Scientist: A tryptophan in a loop marks this binding site, alongside helix tyrosines and acidic strands. The target is a protein often found in actinomycetes, clustered with signal peptidase and/or RNaseHII, and the binder is an antibody Fv.

The target sequence is: MSAEDLEKYETEMELQLYREYRDVVGLFSYVIETERRFYLANEYKIEVRNTADGEVFFELSLRDAWVWDMFRPARFVKNVRVVTFKDVNVEELTKAEL

The starting antibody is: VH: QVQLQESGPGLVKPSETLSLTCTVSGGSISSSNYRWGWIRQPPGKGLEWIGSISYSGSTYYNPSLKSRVTISVDTSKNQFSLKMNSMTAADTAVYYCARHYRKPVSDRIGLRVPFIDYWGQGTLVTVSS VL: QSALTQPPSVSGAPGQRVAISCTGSSASVAFKVAVHWYQQLPRTAPKLLIYGNNKRPSGVPDRFSGSQSGTSASLVITGLQPEDEADYFCQSREIFFRADVFGTGTKVTVL

A model of the two together, with the target as the first chain:
């Protein structure tokens, strides 16, 4: 791991996570971003819900997904359910023209 | 209509912390359509994105600067702020605050890369003994 | 570092066409999402010129156009005018770092 890589990536694990991401990102149609991490997915559903006290939160159901997580043994996941009280951002990935 | 104005010191000593505030007028900072950001430009050079913050407090930082940058938002004052530690001569630049807009696709969920629709005037920060 | 690459300068006579490239790599995935363009006139703040690859905000002349294909984006100015002499920056996003990124900048000179 070069000195330049250490300045950009905090650990060897993060660098390896980036390399995996780079190799797989083209397989997915969407990036879904929460405060803590992002997900790649081919399908998503987002529902707005309320707690009993009226606080708004989001429930994400992602299908055919990849999870940005250094410590996860298997990052390809058929279904992911995510709950967050923070912003959710979805970006549609532009496919390369070939 | 919407206006962004940077305020803070124009001179910072090496190793000290830069603190800048951006005051937003003609519009509310509390909209989910926007992220509030900082960009800098060394004299005669290009633009470098520093980071941004959403109204809910989610932060996004340039990975090259992340270890020494903090961006915060104060919705009650309609302001957001930049704090940058350990300043050096290489940090001498014009600092811009900016409104990053993303077009909503549905209620609170935005699609695509935010673009900057309003820039502040910029404020020169010189790092010198 | 993962700046988007632009030519340092381009030039043209009034009325001519100039094109500015903005190039990332698929490894950085900078162009899997939209590209934006900003114009910076001398001693002023930048302003939005093109957003979403090819859309013009109100007040931007139709001689400015944008396109994106693969890992490359382009800004084209047709009918070049003296007031177009400025610096031009592309901007996109590095998804992995959740970070915006600017191009290296291109100075357009009108001869």
């Amino acid at each position: 791991m070069s000195a330049e890589d250490l300045e950009k990536y905090e650990t060897e694990m993060e660098l390896q996570l980036y390399r995996e991401y780079r190799d797989v990102v083209g397989l997915f149609s969407y990036v879904i971003e929460t405060e803590r991490r992002f997900y790649l997915a081919n399908e998503y559903k987002i529902e707005v819900r309320n707690t009993a006290d009226g606080e708004v939160f989001f429930e994400l159901s992602l299908r055919d997904a990849w999870v940005w997580d250094m410590f996860r043994p298997a990052r390809f996941v058929k279904n992911v359910r995510v709950v967050t009280f923070k912003d959710v951002n979805v970006e549609e990935l532009t496919k390369a023209e070939l | 209509q919407v206006q962004l104005q940077e305020s803070g010191p124009g001179l910072v000593k090496p190793s000290e912390t830069l603190s800048l505030t951006c005051t937003v007028s003609g519009g509310s900072i509390s909209s989910s359509n926007y992220r509030w950001g900082w960009i800098r430009q060394p004299p005669g050079k290009g633009l470098e994105w520093i980071g941004s913050i959403s109204y809910s407090g989610s932060t996004y930082y340039n990975p090259s600067l992340k270890s020494r940058v903090t961006i915060s938002v104060d919705t009650s004052k309609n302001q957001f702020s930049l704090k940058m530690n350990s300043m050096t001569a290489a940090d001498t630049a014009v600092y811009y605050c900016a409104r990053h807009y993303r077009k909503p696709v549905s209620d609170r969920i935005g699609l695509r890369v935010p673009f900057i629709d309003y820039w502040g005037q910029g404020t020169l920060v010189t790092v010198s003994s | 570092q993962s700046a988007l690459t632009q030519p340092p300068s381009v030039s043209g006579a009034p009325g001519q066409r100039v094109a500015i490239s903005c190039t990332g790599s698929s490894a950085s995935v900078a162009f899997k999402v939209a590209v934006h363009w900003y114009q910076q006139l001398p001693r002023t703040a930048p302003k939005l010129l093109i957003y979403g690859n090819n859309k013009r905000p109100s007040g931007v002349p139709d001689r400015f156009s944008g396109s994106q294909s693969g890992t490359s984006a382009s800004l084209v100015i047709t009918g070049l005018q003296p007031e177009d002499e400025a610096d031009y920056f592309c901007q996109s996003r590095e998804i992995f770092f959740r970070a915006d990124v600017f191009g290296t900048g291109t100075k357009v000179t009108v001869l």

Colleague: All structures and binding changes here are computed, not measured. Numbering is sequential along each chain. HC and LC mark the antibody's heavy and light chains, and unprefixed residues belong to the target.

Scientist: HC S54, in CDR-H2, hydrogen-bonds to D87. Is HC S54R tolerated without loss of affinity?

Colleague: No, predicted affinity falls sharply, and the candidate has no reliable placement on the target. Arginine might seem a natural partner for aspartate, but it is probably too long for a spot where serine already reaches.

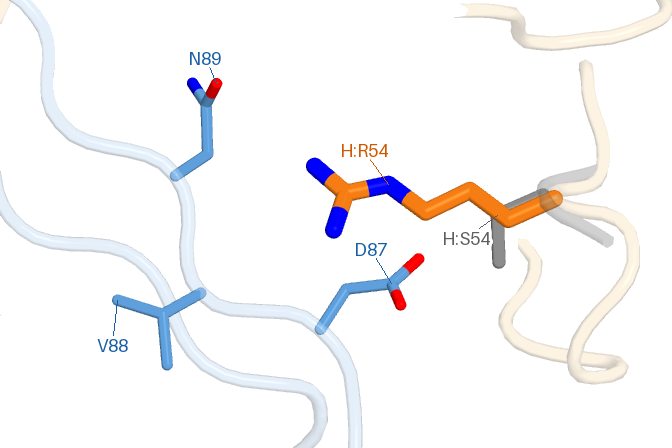
HC S54R is overlaid on the parent's pose near D87, V88 and N89, with the old side chain gray, the new one orange and target residues blue. The close-ups each come from a single predicted structure, whose polar contacts are dashed; the description keeps to bonds found in a majority of the models.

Scientist: LC F97, in CDR-L3, makes no lasting contact with the target. Is complex formation favoured or disfavoured by LC F97T?

Colleague: Strongly disfavoured in the prediction, with no clear binding mode left. Direct contacts don't explain this. The ring may support the loop that presents its neighbours to the target.

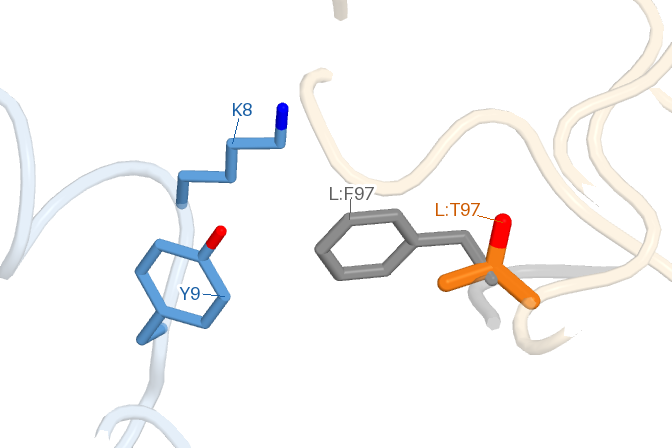
LC F97T is overlaid on the parent's pose beside K8 and Y9.

Scientist: HC G110, in CDR-H3, forms a backbone-to-backbone hydrogen bond with V90. LC F96 nestles among E14, L17, Y18, Y21 and that tryptophan, W68. Does HC G110T together with LC F96Q damage binding?

Colleague: It does; predicted binding suffers badly, and no dependable pose emerges. Threonine could crowd the backbone pairing, and glutamine puts a polar amide into a largely hydrophobic pocket. This candidate can't separate the two effects.

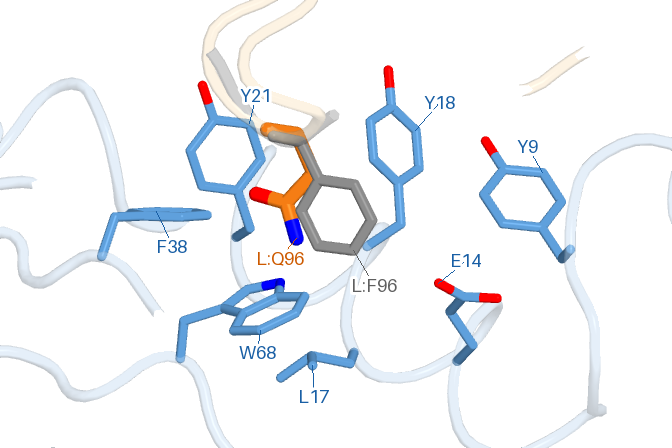
LC F96Q is overlaid on the parent's pose among L17, Y18, Y21 and W68.

Scientist: Would you expect LC F96V alone, in that same pocket, to destabilise the complex?

Colleague: Yes, I would expect severe destabilisation, and the antibody's position becomes uncertain. Valine is hydrophobic but short, so the pocket seems to need the reach and flat face of a ring.

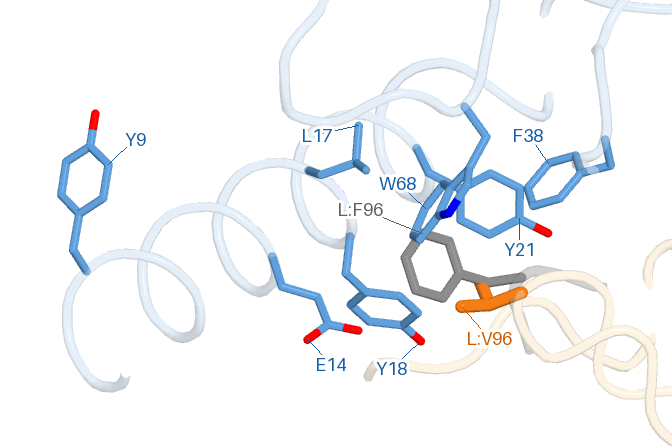
LC F96V is shown with E14, L17, Y18, Y21 and W68.

Scientist: HC R35, in CDR-H1, forms a salt bridge with E33. Which way does binding move for HC R35Y?

Colleague: Steeply downward in the prediction, with no trustworthy pose to inspect. Tyrosine is neutral, and losing a positive charge against this acidic surface is the likely cost.

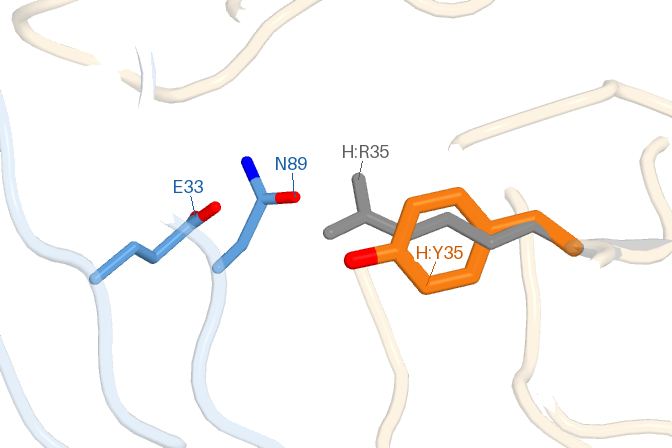
HC R35Y is overlaid on the parent's pose near E33 and N89.

Scientist: HC D107, in CDR-H3, has no consistent partner on the target. Is HC D107K tolerated?

Colleague: Yes, and predicted affinity even improves. The lysine finds no regular partner either. Elsewhere, HC Y60 settles against E33, while LC V29 loses its packing with V25 and LC I95 with V31. Those shifts offer no clear explanation, but swapping negative charge for positive may suit an acidic target even at a distance. This candidate becomes the parent sequence.

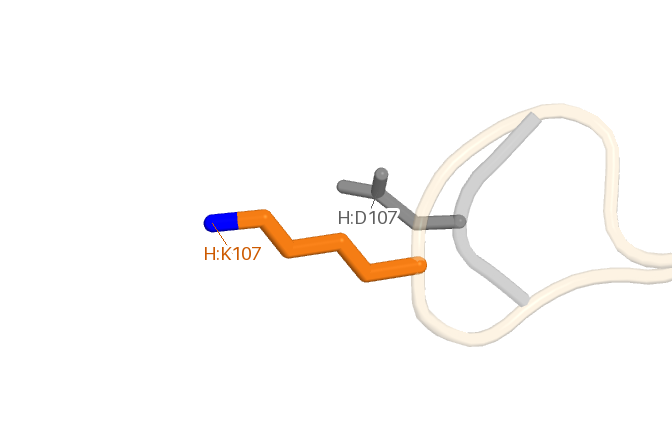
HC D107K is shown with no target residue close enough to draw.

Scientist: In CDR-L1, LC V29 now only grazes Y18 and R22, and LC F31 brushes T94. Do LC V29T and LC F31L together favour or disfavour complex formation?

Colleague: They are predicted to favour it, and both join the parent sequence. LC T29 lies against Y21 and hydrogen-bonds to it, while LC L31 holds no steady contact. The LC A27 backbone bonds to Y18, LC Q68 meets T94 and LC I95 regains V31, though HC Y60 eases off E33. Threonine adds a hydroxyl to a valine-like shape, which plausibly suits the tyrosine, but neither change can be credited alone.

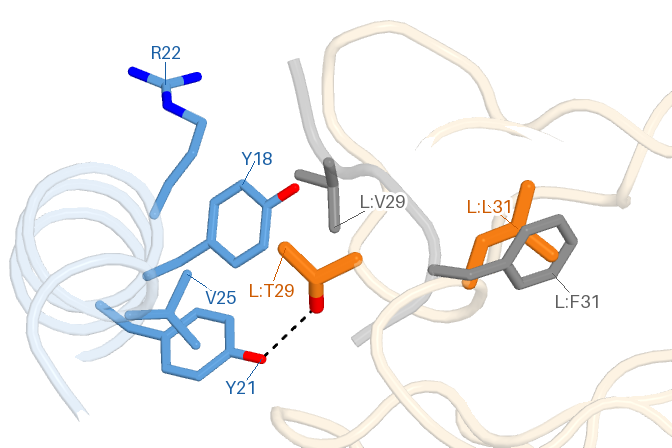
LC V29T and LC F31L are shown with Y18, Y21, R22 and V25.

Scientist: HC S58, in CDR-H2, rests against E35. Assess whether HC S58R damages binding.

Colleague: It does; modelled binding suffers greatly. The arginine only skims E35, and HC Y55 loses its packing with D87. Despite the attractive charge, the longer side chain probably disturbs this loop's close fit.

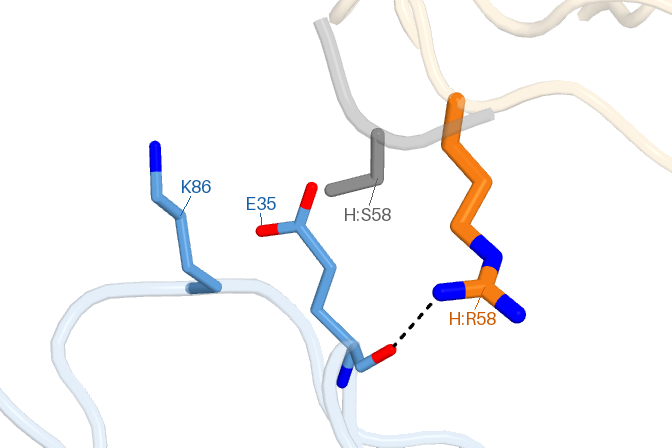
HC S58R is shown with E35 and K86.

Scientist: HC S56 leans on K86, while HC R108 in CDR-H3 has no persistent contact in this parent. Would you expect HC S56A plus HC R108W to destabilise the complex?

Colleague: Yes, the modelled complex is less stable. HC A56 still touches K86 and bonds to it through the backbone, but HC W108 finds no firm contact. Packing is lost between HC Y55 and D87, and between HC S58 and E35. The missing hydroxyl, the missing positive charge or both could be responsible.

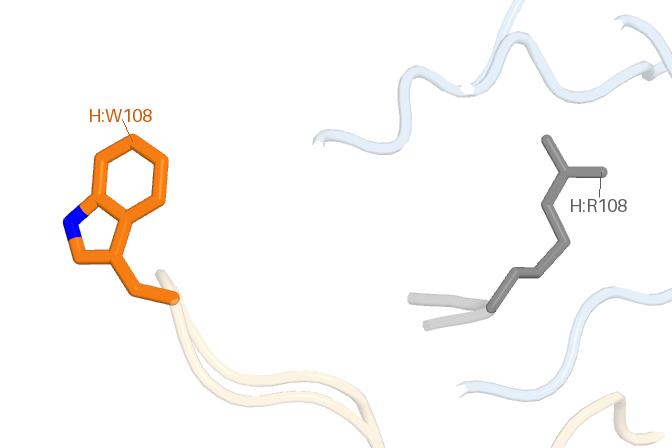
HC R108W is shown with the parent overlaid on the candidate's pose and no target residue near enough to draw.

Scientist: Back at HC S54, the serine has no stable contact in the current parent. Which direction does binding take with HC S54Y?

Colleague: Far downward, by prediction, and the complex has no well-defined arrangement. Arginine and tyrosine differ in chemistry yet fare alike here, which suggests there is little room. A small residue can matter simply because it fits.

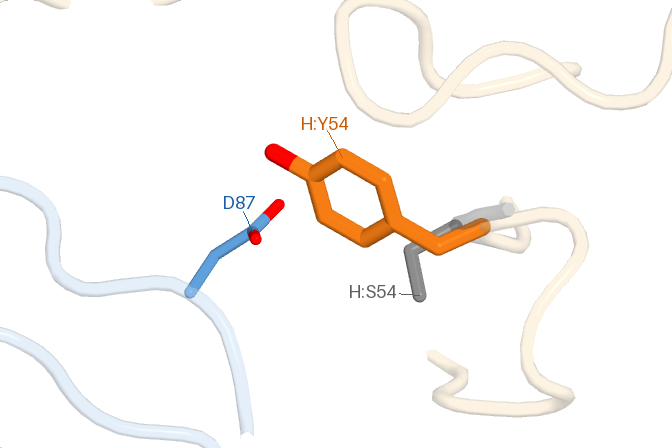
HC S54Y is overlaid on the parent's pose beside D87.

Scientist: HC S56 sits against K86, and HC Y60, further along CDR-H2, lightly touches E33 and E35. Are HC S56V and HC Y60R tolerated together?

Colleague: No, predicted affinity drops. HC R60 makes a salt bridge with E33, but HC V56 lets go of K86 and HC Y55 comes off D87. The new bridge may not compensate for a poorer loop fit, though either change could carry the cost.

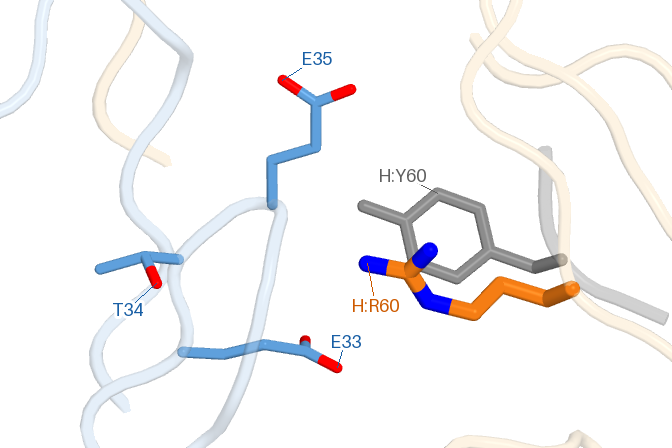
HC Y60R is shown with E33, T34 and E35.

Scientist: LC R98, in CDR-L3, lies along E33 and R37, forms a salt bridge with E33 and hydrogen-bonds to the backbone of T34 and E35. Is complex formation favoured by LC R98Y?

Colleague: It is computed to be heavily disfavoured. The tyrosine bonds to the backbone of T34, R37 and F38 and presses against the latter two. However, the antibody shifts, parting HC Y55 from D87 and HC L111 from V90. Arginine's combination of charge and hydrogen-bond donors probably helps keep both chains aligned on the target.

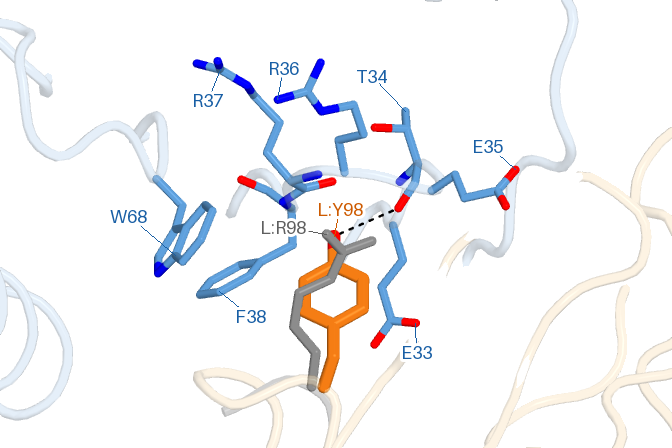
LC R98Y is shown with E33, T34, E35, R37 and F38.

Scientist: HC S58 contacts E35, and HC G110 pairs with the V90 backbone. Does combining HC S58D with HC G110N damage binding?

Colleague: It does; binding is predicted to weaken. HC D58 forms a salt bridge with K86 and HC V113 reaches E91, but HC N110 only grazes V90, without the backbone bond. HC Y55 also loses D87, and LC F96 loses E14. Glycine may permit a closeness that a side chain prevents, although the added negative charge could also hurt.

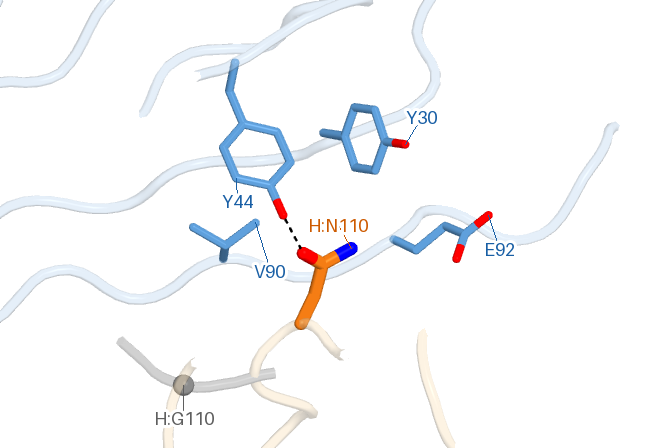
HC G110N is shown near Y30, Y44, V90 and E92, with the parent overlaid on the candidate's pose.

Scientist: HC R112, in CDR-H3, makes only glancing contact with N89, V90 and E91. Would you expect HC R112Y to destabilise the complex?

Colleague: No, the complex is predicted to be stabilised, so this change enters the parent sequence. HC Y112 makes a backbone-to-backbone hydrogen bond with V90. HC S54 and HC S56 gain hydrogen bonds to D87, and the HC S56 backbone bonds to K86. The salt bridge from HC R102 to D87 goes, as does the bond from LC T29 to Y21. Since its new bond uses the main chain, tyrosine probably helps by seating the loop along the target strand.

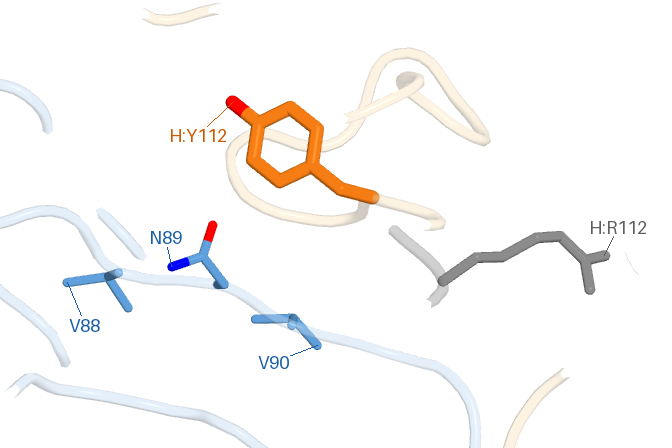
HC R112Y is shown near V88, N89 and V90, with the parent overlaid on the candidate's pose.

Scientist: HC S54 again bonds to D87, and HC L111 in CDR-H3 fits against Y30, V90 and E91. For HC S54A with HC L111Y, which way does binding go?

Colleague: Downward: predicted binding deteriorates. HC A54 touches D87 without the hydrogen bond, and HC Y111 merely brushes Y44, V90, E91 and E92. HC S56 and HC S58 lose their bonds to D87, and HC R108 its bond to the Y44 backbone. Bonds do appear from HC R102 to the V88 backbone and from LC T29 to Y21. A weakened serine network and an oversized ring are both plausible causes.

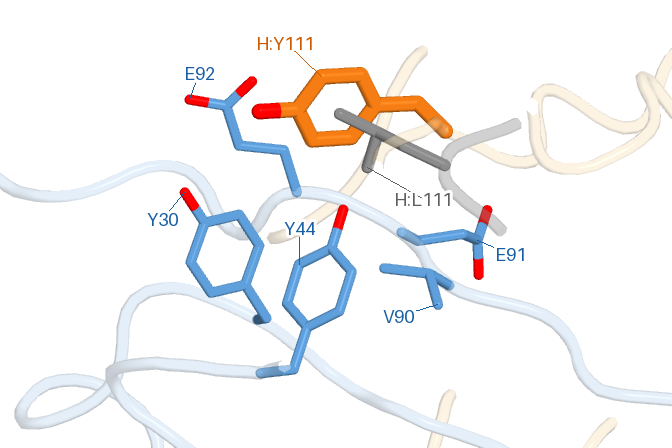
HC L111Y is shown with Y30, Y44, V90, E91 and E92.

Scientist: Which design is best overall?

Colleague: The one carrying HC D107K, HC R112Y, LC V29T and LC F31L. It is predicted to bind far better than the start, with a confidently modelled interface.

Its sequence is: VH: QVQLQESGPGLVKPSETLSLTCTVSGGSISSSNYRWGWIRQPPGKGLEWIGSISYSGSTYYNPSLKSRVTISVDTSKNQFSLKMNSMTAADTAVYYCARHYRKPVSKRIGLYVPFIDYWGQGTLVTVSS VL: QSALTQPPSVSGAPGQRVAISCTGSSASTALKVAVHWYQQLPRTAPKLLIYGNNKRPSGVPDRFSGSQSGTSASLVITGLQPEDEADYFCQSREIFFRADVFGTGTKVTVL

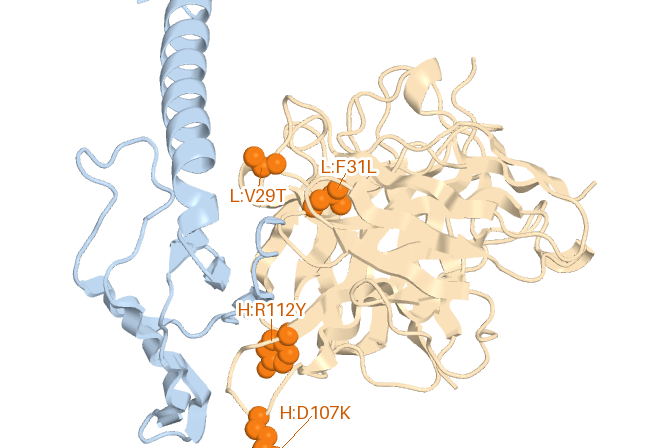
The whole final complex is shown with the target pale blue, the binder pale orange and side chains that differ from the start as orange spheres.

Scientist: So what does this target want from a binder?

Colleague: On the light chain, the predictions favour an aromatic ring at LC F96, between the target helix and W68, with hydrophobic LC I95 alongside and LC F97 retained. They also favour arginines facing the acidic residues. In the final model, LC R93 and LC R98 pair with E33, and HC R35 with D87.

On the heavy chain, they favour small hydroxyl side chains at HC S54, HC S56 and HC S58 around D87. Along the V90 strand, they favour backbone pairing through HC G110 and HC Y112, with aliphatic HC L111 between. Lysine at HC 107 is worth keeping, as is the pair LC T29 and LC L31.

They argue against bulky residues at HC 54 or HC 58, shrinking the CDR-L3 rings, and trading HC R35 or LC R98 for tyrosine. A new salt bridge is no guarantee of better predicted binding when the surrounding fit is lost.